Fitting a nanobody to a Lichenibacterium DUF995 protein

How does a binder hold a surface rich in alanine, glycine and proline? This site on a DUF995 domain-containing protein from Lichenibacterium offers mostly small or nonpolar side chains, mixed with polar backbone groups and a charged arginine. All binding effects and structures described here are computed predictions, not laboratory measurements.

Target: MGGRWIEIGMAVVLVGAPLAARADDPPAPASTPALAGAAAWARVVGNTVTGTTPDGPYSELFAPDGTLTIVDNDGKADGRWALKGDKICTRVDDEEEECRAVEAQGADGAFVDEGGTRYPFTILPGNPKGL

Starting nanobody: QVQLQESGGGLVQAGGSLRLSCAASGSIEGLFMMGWYRQAPGKLRELVAAIIGFGMLVYADSVKGRFTISRDNAKNTVYLQMNSLKAEDTAVYYCNAFLPEDSESEDYWGQGTQVTVSS

Computed backbone of the complex, before any changes:
């Protein structure tokens, strides 16, 4: 036998706490929107991302001219990037091009591969890693 | 802290023009992105136009040639001139300032200004 949630909600709502939202209350809880694709990428260009993959930590600088520099446990490497549709496509050294979705919320983001695996990163201003 | 104040939205006929303004105040030193995003009901917030690091201008493909972003550094104000408006431009337009810092990044959004394009 369940007291239905509708019955409980109705009784509570009508009395309303006198502390209900005032005109000077803080902004709505969803003030930091989730961004994807080009909208997310605009936050990364000219900046450095730092994150971790199963192979260890990495940092990657995405220059406005379409070049990139990455440093990870294997050392430093150079490459190029391009936004193709809503995906970021990169080619590092002689490796094959890889394209990933990109997401961002505030200064946090993630690359998302075709399988849906997320690789979180933090956006750092400019080139603090000296890449 | 940075505060952003948008203005200039409203109702306009298709083919018309509007100019949005976003005045930034507070601690705005350093390199940062300022720009405009928009959100229609039921859709994700999307980039419209931005001024990013080194003064580079970025536009969404859907607005290239119709919208122009500019900045008045003396007033810390970013403008979006919107020409040849279409019904698909109807959305809430948000000013954004993104101020990355060494250990934290600051992401500031305005309250939004409604742009409605009637056919």
């Amino acid at each position: 036998m369940g007291g239905r949630w509708i019955e409980i909600g109705m009784a509570v709502v009508l009395v309303g706490a006198p502390l209900a939202a005032r005109a000077d209350d803080p902004p709505a809880p969803a003030s930091t929107p989730a961004l994807a694709g080009a909208a997310a990428w605009a936050r990364v260009v000219g900046n450095t991302v730092t994150g971790t993959t199963p192979d260890g930590p990495y940092s990657e600088l995405f220059a406005p001219d379409g070049t990139l520099t990455i440093v990870d446990n294997d050392g430093k490497a150079d490459g190029r990037w391009a936004l193709k549709g809503d995906k970021i496509c990169t080619r590092v050294d002689d490796e094959e091009e890889e394209c990933r979705a990109v997401e961002a919320q505030g200064a946090d983001g993630a690359f998302v591969d075709e399988g849906g695996t997320r690789y979180p990163f933090t956006i750092l201003p400019g080139n603090p890693k000296g890449l | 802290q940075v505060q952003l104040q948008e203005s200039g939205g409203g109702l306009v006929q298709a083919g018309g023009s509007l100019r949005l303004s976003c005045a930034a105040s507070g601690s705005i030193e350093g390199l940062f992105m300022m720009g405009w995003y928009r959100q229609a009901p039921g859709k994700l917030r999307e980039l419209v136009a931005a001024i990013i690091g080194f003064g580079m201008l970025v536009y969404a493909d859907s607005v290239k040639g119709r919208f122009t972003i500019s900045r008045d550094n003396a007033k810390n104000t970013v403008y979006l001139q919107m020409n040849s408006l279409k019904a698909e431009d109807t959305a809430v337009y948000y000013c954004n300032a993104f101020l990355p810092e060494d250990s934290e990044s600051e992401d500031y959004w305005g309250q939004g200004t409604q742009v409605t394009v009637s056919s």

Numbering runs sequentially along each chain rather than by an antibody scheme. Each candidate makes swaps in the incumbent, the best binder so far, and is compared with it.

1. Binder M33 in CDR1 grazes target A42 and R43, while V58 in CDR2 has no steady contact. How would M33N+V58I change engagement? Result: predicted engagement is much stronger, and this becomes the incumbent. The pose shifts, N33 hydrogen-bonds to the target backbone at A42 and V45, and I58 brushes V45. Binder L47 gains target A38, and binder P100 gains target N47. The hydrogen bonds plausibly help, but neither swap is tested alone.

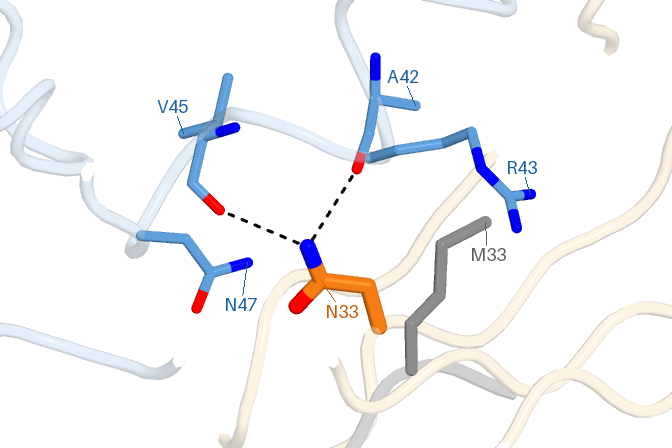
M33N, with the old side chain gray, the new one orange, and target A42, R43, V45 and N47 blue. Here and below, any dashes link polar atoms that lie close in one sampled model; a bond that most other predictions lack is treated as absent in the text.

2. Binder F98 in CDR3 rests against target R43, G106, A107 and I123. Could F98E cost some grip? Result: yes, the predicted grip loosens greatly. No reliable pose emerges. Glutamate might seem a partner for arginine, but it probably cannot replace the ring's broad nonpolar surface.

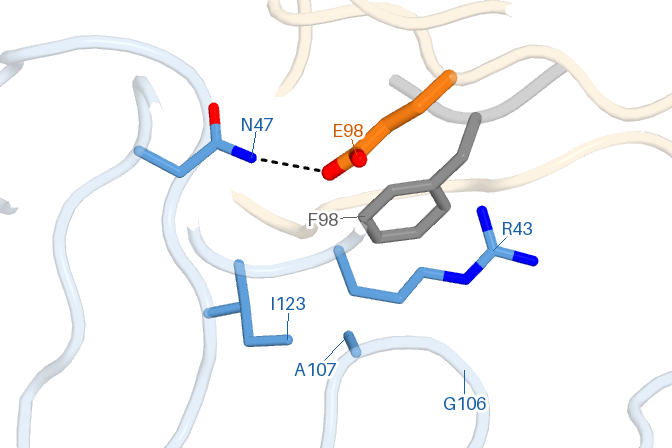
F98E beside target R43, N47, G106, A107 and I123.

3. Is F98R, replacing that same ring between target R43 and I123, likely to improve, impair or maintain binding? Result: it severely impairs predicted binding. The binder cannot be placed with confidence, perhaps because a positive charge now faces the target's arginine.

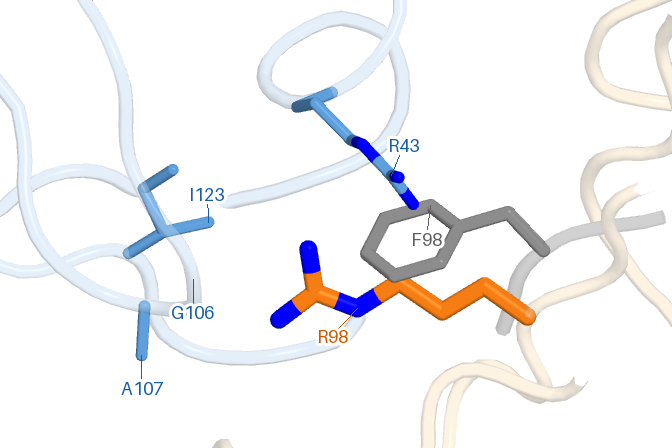
F98R beside target R43, G106, A107 and I123.

4. Binder N33 bonds to the backbone of target A42 and V45. What is the call on N33I: keep, cut or indifferent? Result: cut; predicted binding worsens. I33 leans on target R43 without those bonds, while binder F98 loses target I123 and binder P100 loses target N47. A branched hydrocarbon seems ill suited to these polar backbone groups.

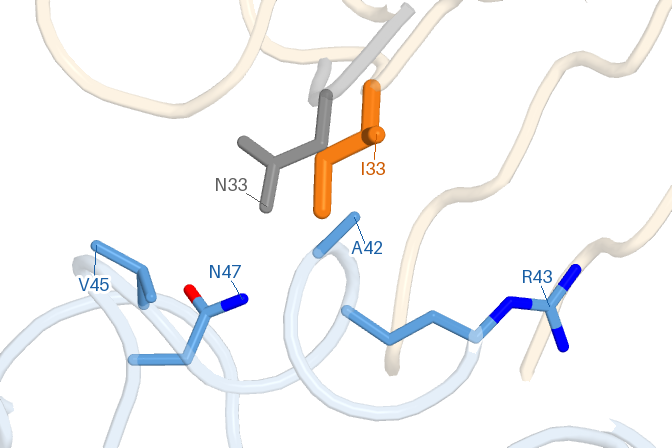
N33I beside target A42, R43, V45 and N47.

5. Binder I58 brushes target V45, and D107 in CDR3 forms a salt bridge with target R43. Does I58L+D107L do anything to binding? Result: yes, it greatly weakens predicted binding, leaving the pose uncertain. Removing the charge pair is the likelier cause, although the swaps are not separated.

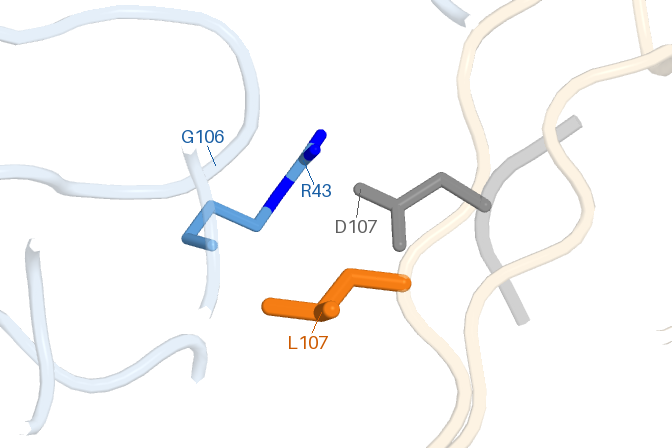
D107L beside target R43 and G106.

6. Binder F98 covers the target patch around R43 and I123, while D102 in CDR3 skims target L124 and P125. Does F98W+D102E send binding up, down or flat? Result: far down in the prediction, with no dependable pose. Tryptophan may be too bulky here, though D102E could contribute.

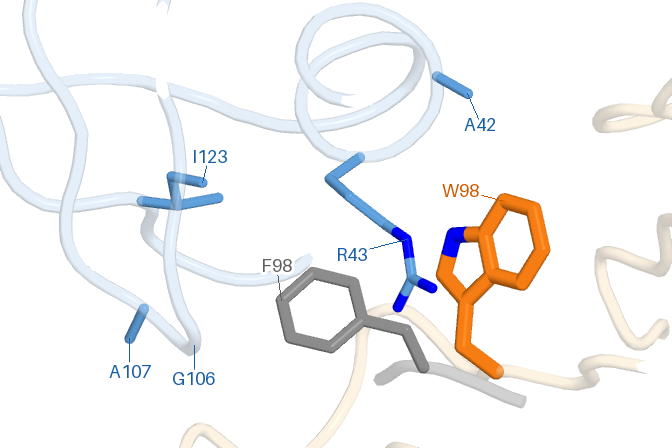
F98W beside target A42, R43, G106, A107 and I123.

7. Binder M56 in CDR2 lies against target P64 and W81. How would M56F change engagement? Result: predicted engagement strengthens, and M56F joins the incumbent. F56 keeps target P64 but no longer reaches W81, so the contacts alone do not explain the gain.

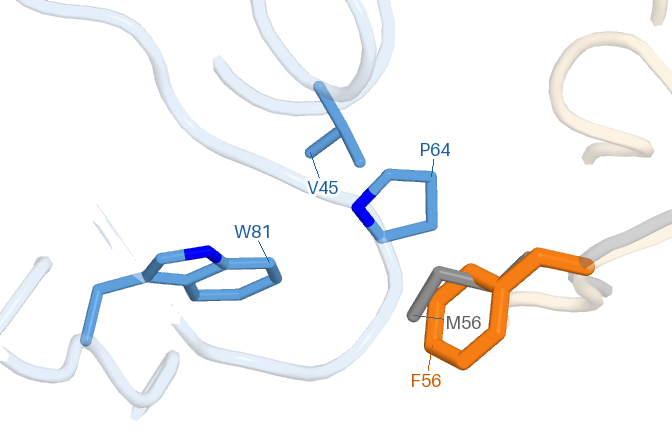
M56F beside target V45, P64 and W81.

8. Binder F98 meets target R43, G106, A107 and I123, whereas E104 in CDR3 has no lasting partner. Could F98N+E104Y cost some grip? Result: yes, the modelled grip loosens sharply, and no trustworthy pose remains. Asparagine is probably too small and polar to replace the ring, though the tyrosine's share is unknown.

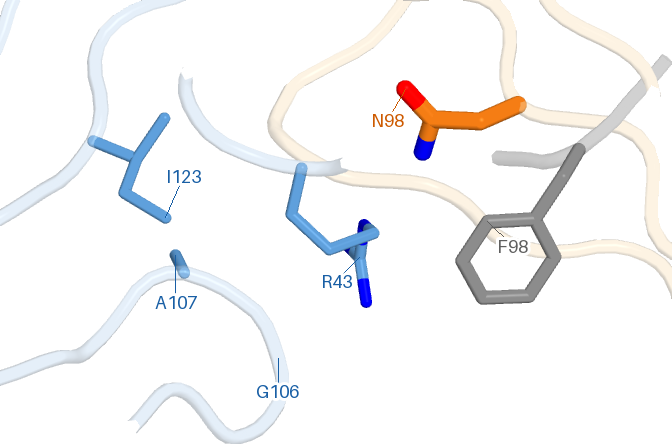
F98N beside target R43, G106, A107 and I123.

9. Binder S105 in CDR3 grazes target A107, part of the patch under binder F98. Should F98M+S105N improve, impair or maintain binding? Result: it is expected to impair binding heavily. In a shifted pose, M98 retains only target R43, and N105 has no steady contact. Binder N96 loses its hydrogen bond to R43, and binder P100 loses target N47 and I123. New contacts, binder F32 with target G46 and binder D107 against R43, do not compensate. A flexible chain may brace this patch less well than a flat ring.

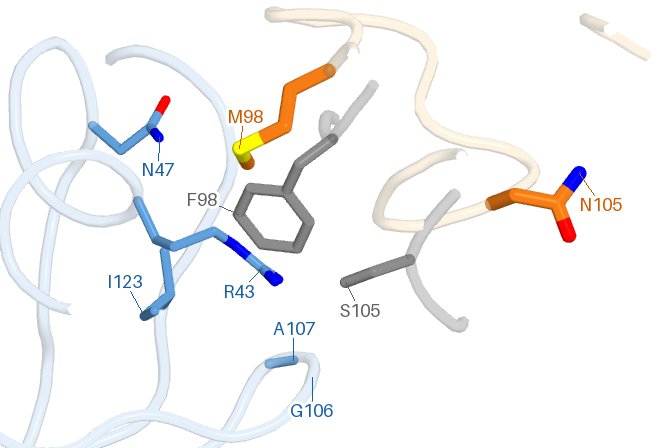
F98M+S105N beside target R43, N47, G106, A107 and I123.

10. Binder S103 in CDR3 makes no steady target contact. Is S103T a keep, a cut or a matter of indifference? Result: indifferent; predicted binding is about flat, and the incumbent stays. T103 also finds no partner, which probably explains why the extra methyl matters little.

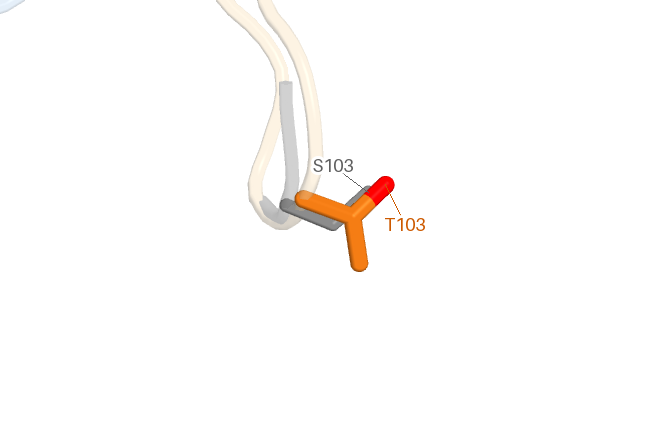
S103T, with no target residue near enough to draw.

11. Binder F98 spans target R43, G106, A107 and I123, and binder S105 lightly touches A107. Does F98W+S105D affect binding at all? Result: yes, computed binding is far weaker, and the pose is unresolved. Both tryptophan candidates fare badly, suggesting that aromatic character is not enough, although each carries a second swap.

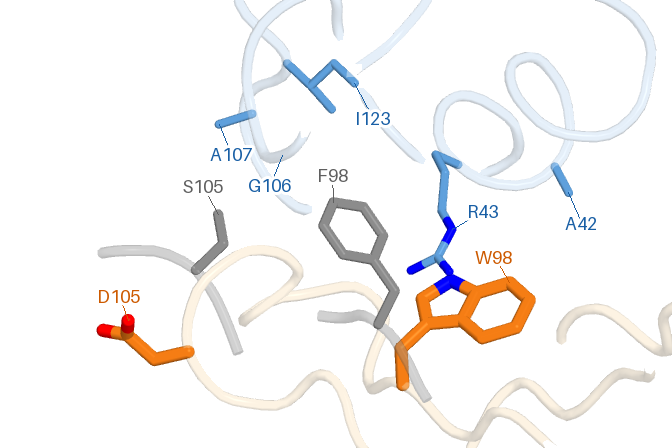
F98W+S105D beside target A42, R43, G106, A107 and I123.

12. Binder F56 sits on target P64, while E106 in CDR3 has no regular contact. Is binding up, down or flat with F56K+E106Q? Result: roughly flat in the prediction, so the incumbent stands. K56 still rests on P64, and Q106 stays unengaged. Lysine's hydrocarbon stem may serve much as the ring does.

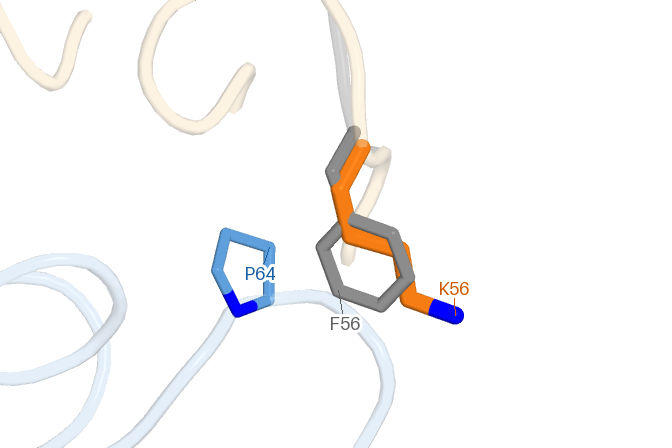
F56K beside target P64.

13. Binder P100 in CDR3 nestles against target N47, I123, L124 and P125. How would P100L change engagement? Result: predicted engagement weakens. L100 keeps only I123 and P125. Binder N33 loses its backbone bonds and binder L47 loses target A42, although binder F56 and I58 pick up target V45 and A42, respectively. Proline's rigid ring may shape the loop in a way that seats the wider interface.

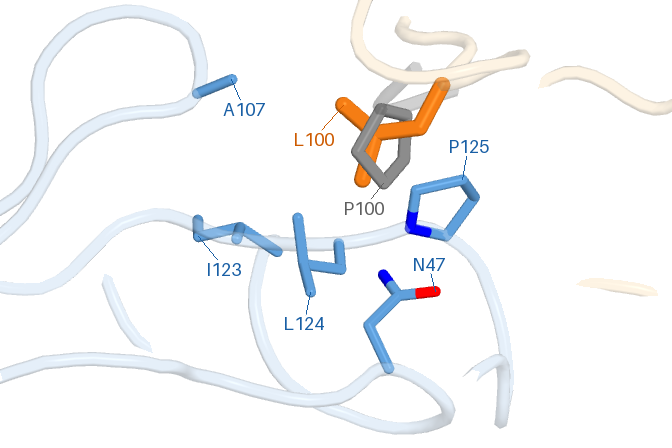
P100L beside target N47, A107, I123, L124 and P125.

14. Binder N33 bonds to the target backbone at A42 and V45, and I52 in CDR2 presses on V45. Could N33S+I52V cost some grip? Result: no, the predicted grip stays about as before, and the incumbent remains. S33 has no steady contact, while V52 keeps V45. Binder F56 and I58 gain target V45 and A42, as binder F98 and P100 lose target I123 and N47, respectively. These changes may offset one another, and the hydrogen bonds appear dispensable here.

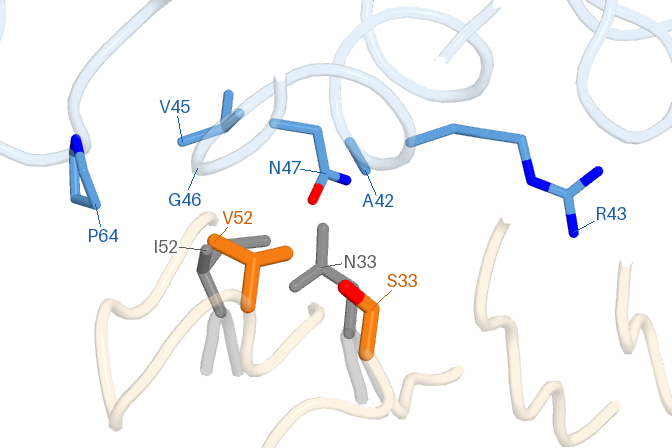
N33S+I52V beside target A42, R43, V45, G46, N47 and P64.

15. Binder N33 holds the backbone of target A42 and V45, while binder P100 meets target N47 and I123 through P125. Would N33I+P100K improve, impair or maintain binding? Result: it greatly impairs predicted binding, with no credible pose. N33I is already unfavorable alone, and losing proline's shape probably adds to the damage.

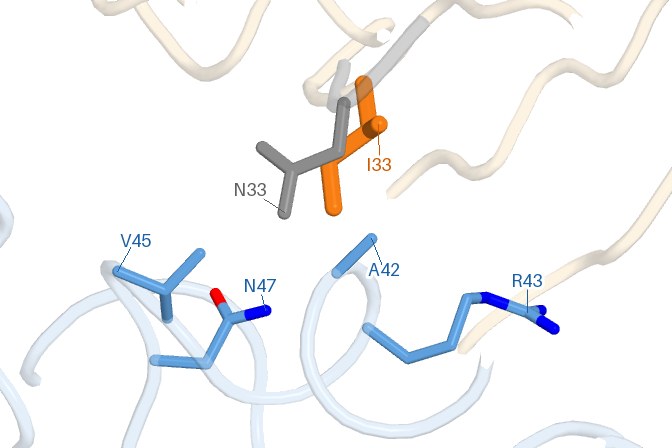
N33I beside target A42, R43, V45 and N47.

16. Binder A50 in CDR2 just reaches target A42, and binder P100 lies along target N47 and I123 through P125. What is the call on A50E+P100E: keep, cut or indifferent? Result: cut; modelled binding is much worse, and the placement is uncertain. Either glutamate could be forcing a charge against a largely nonpolar surface.

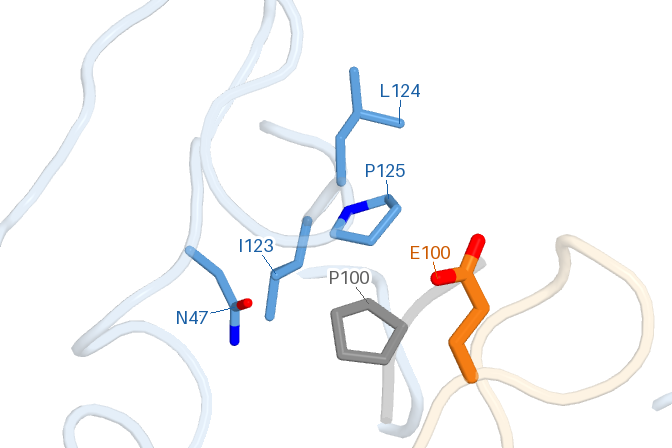
P100E, laid onto the earlier design's pose, beside target N47, I123, L124 and P125.

17. Does N33V, replacing the binder amide that bonds to target A42 and V45, do anything to binding? Result: yes, it weakens predicted binding. V33 only skims target A42 and R43. Binder F56 gains target V45, but binder P100 loses target N47. As with isoleucine, a branched nonpolar group seems to suit this spot less well than a small polar one.

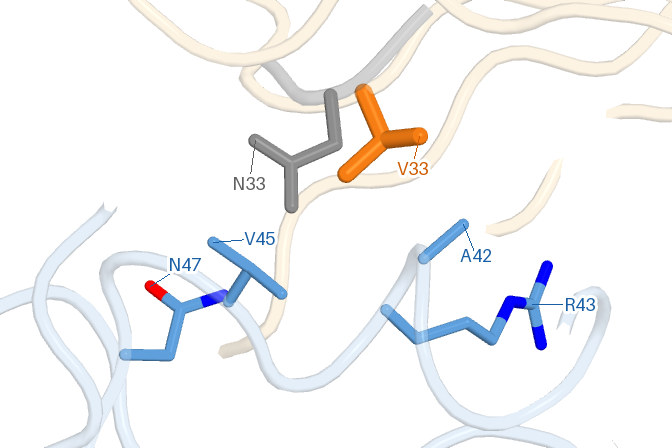
N33V beside target A42, R43, V45 and N47.

The best design is candidate 7, carrying M33N+M56F+V58I. It is predicted to bind far better than the start, with a confidently modelled interface.

Final nanobody: QVQLQESGGGLVQAGGSLRLSCAASGSIEGLFNMGWYRQAPGKLRELVAAIIGFGFLIYADSVKGRFTISRDNAKNTVYLQMNSLKAEDTAVYYCNAFLPEDSESEDYWGQGTQVTVSS

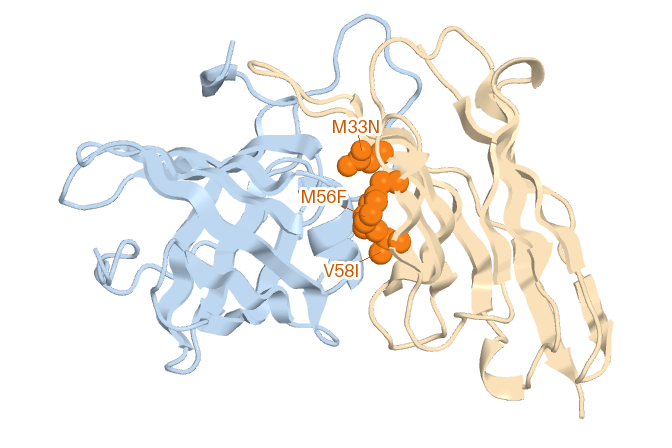
The final complex, with the target pale blue, the binder pale orange, and the side chains changed by M33N+M56F+V58I as orange spheres.

The predictions favor a CDR3 with phenylalanine at 98 over target R43, G106, A107 and I123, and proline at 100 against target N47 and I123 through P125. Binder N96 and D107 give R43 a hydrogen bond and a salt bridge. Position 33 does best with a small polar side chain: asparagine reaches the target backbone, and serine is tolerated alongside I52V.

In CDR2, binder I52 and I58 supply aliphatic contact with target V45. At position 56, over target P64, phenylalanine outperforms methionine, and lysine appears acceptable too. Binder framework residues Y37, R45, L47 and W109 cover the target's nonpolar residues from P33 to A42, though no candidate varies them.

The predictions argue against replacing binder F98 or P100, or putting isoleucine or valine at 33. From paired swaps only, they also discourage removing the charge at 107 or adding one at 50.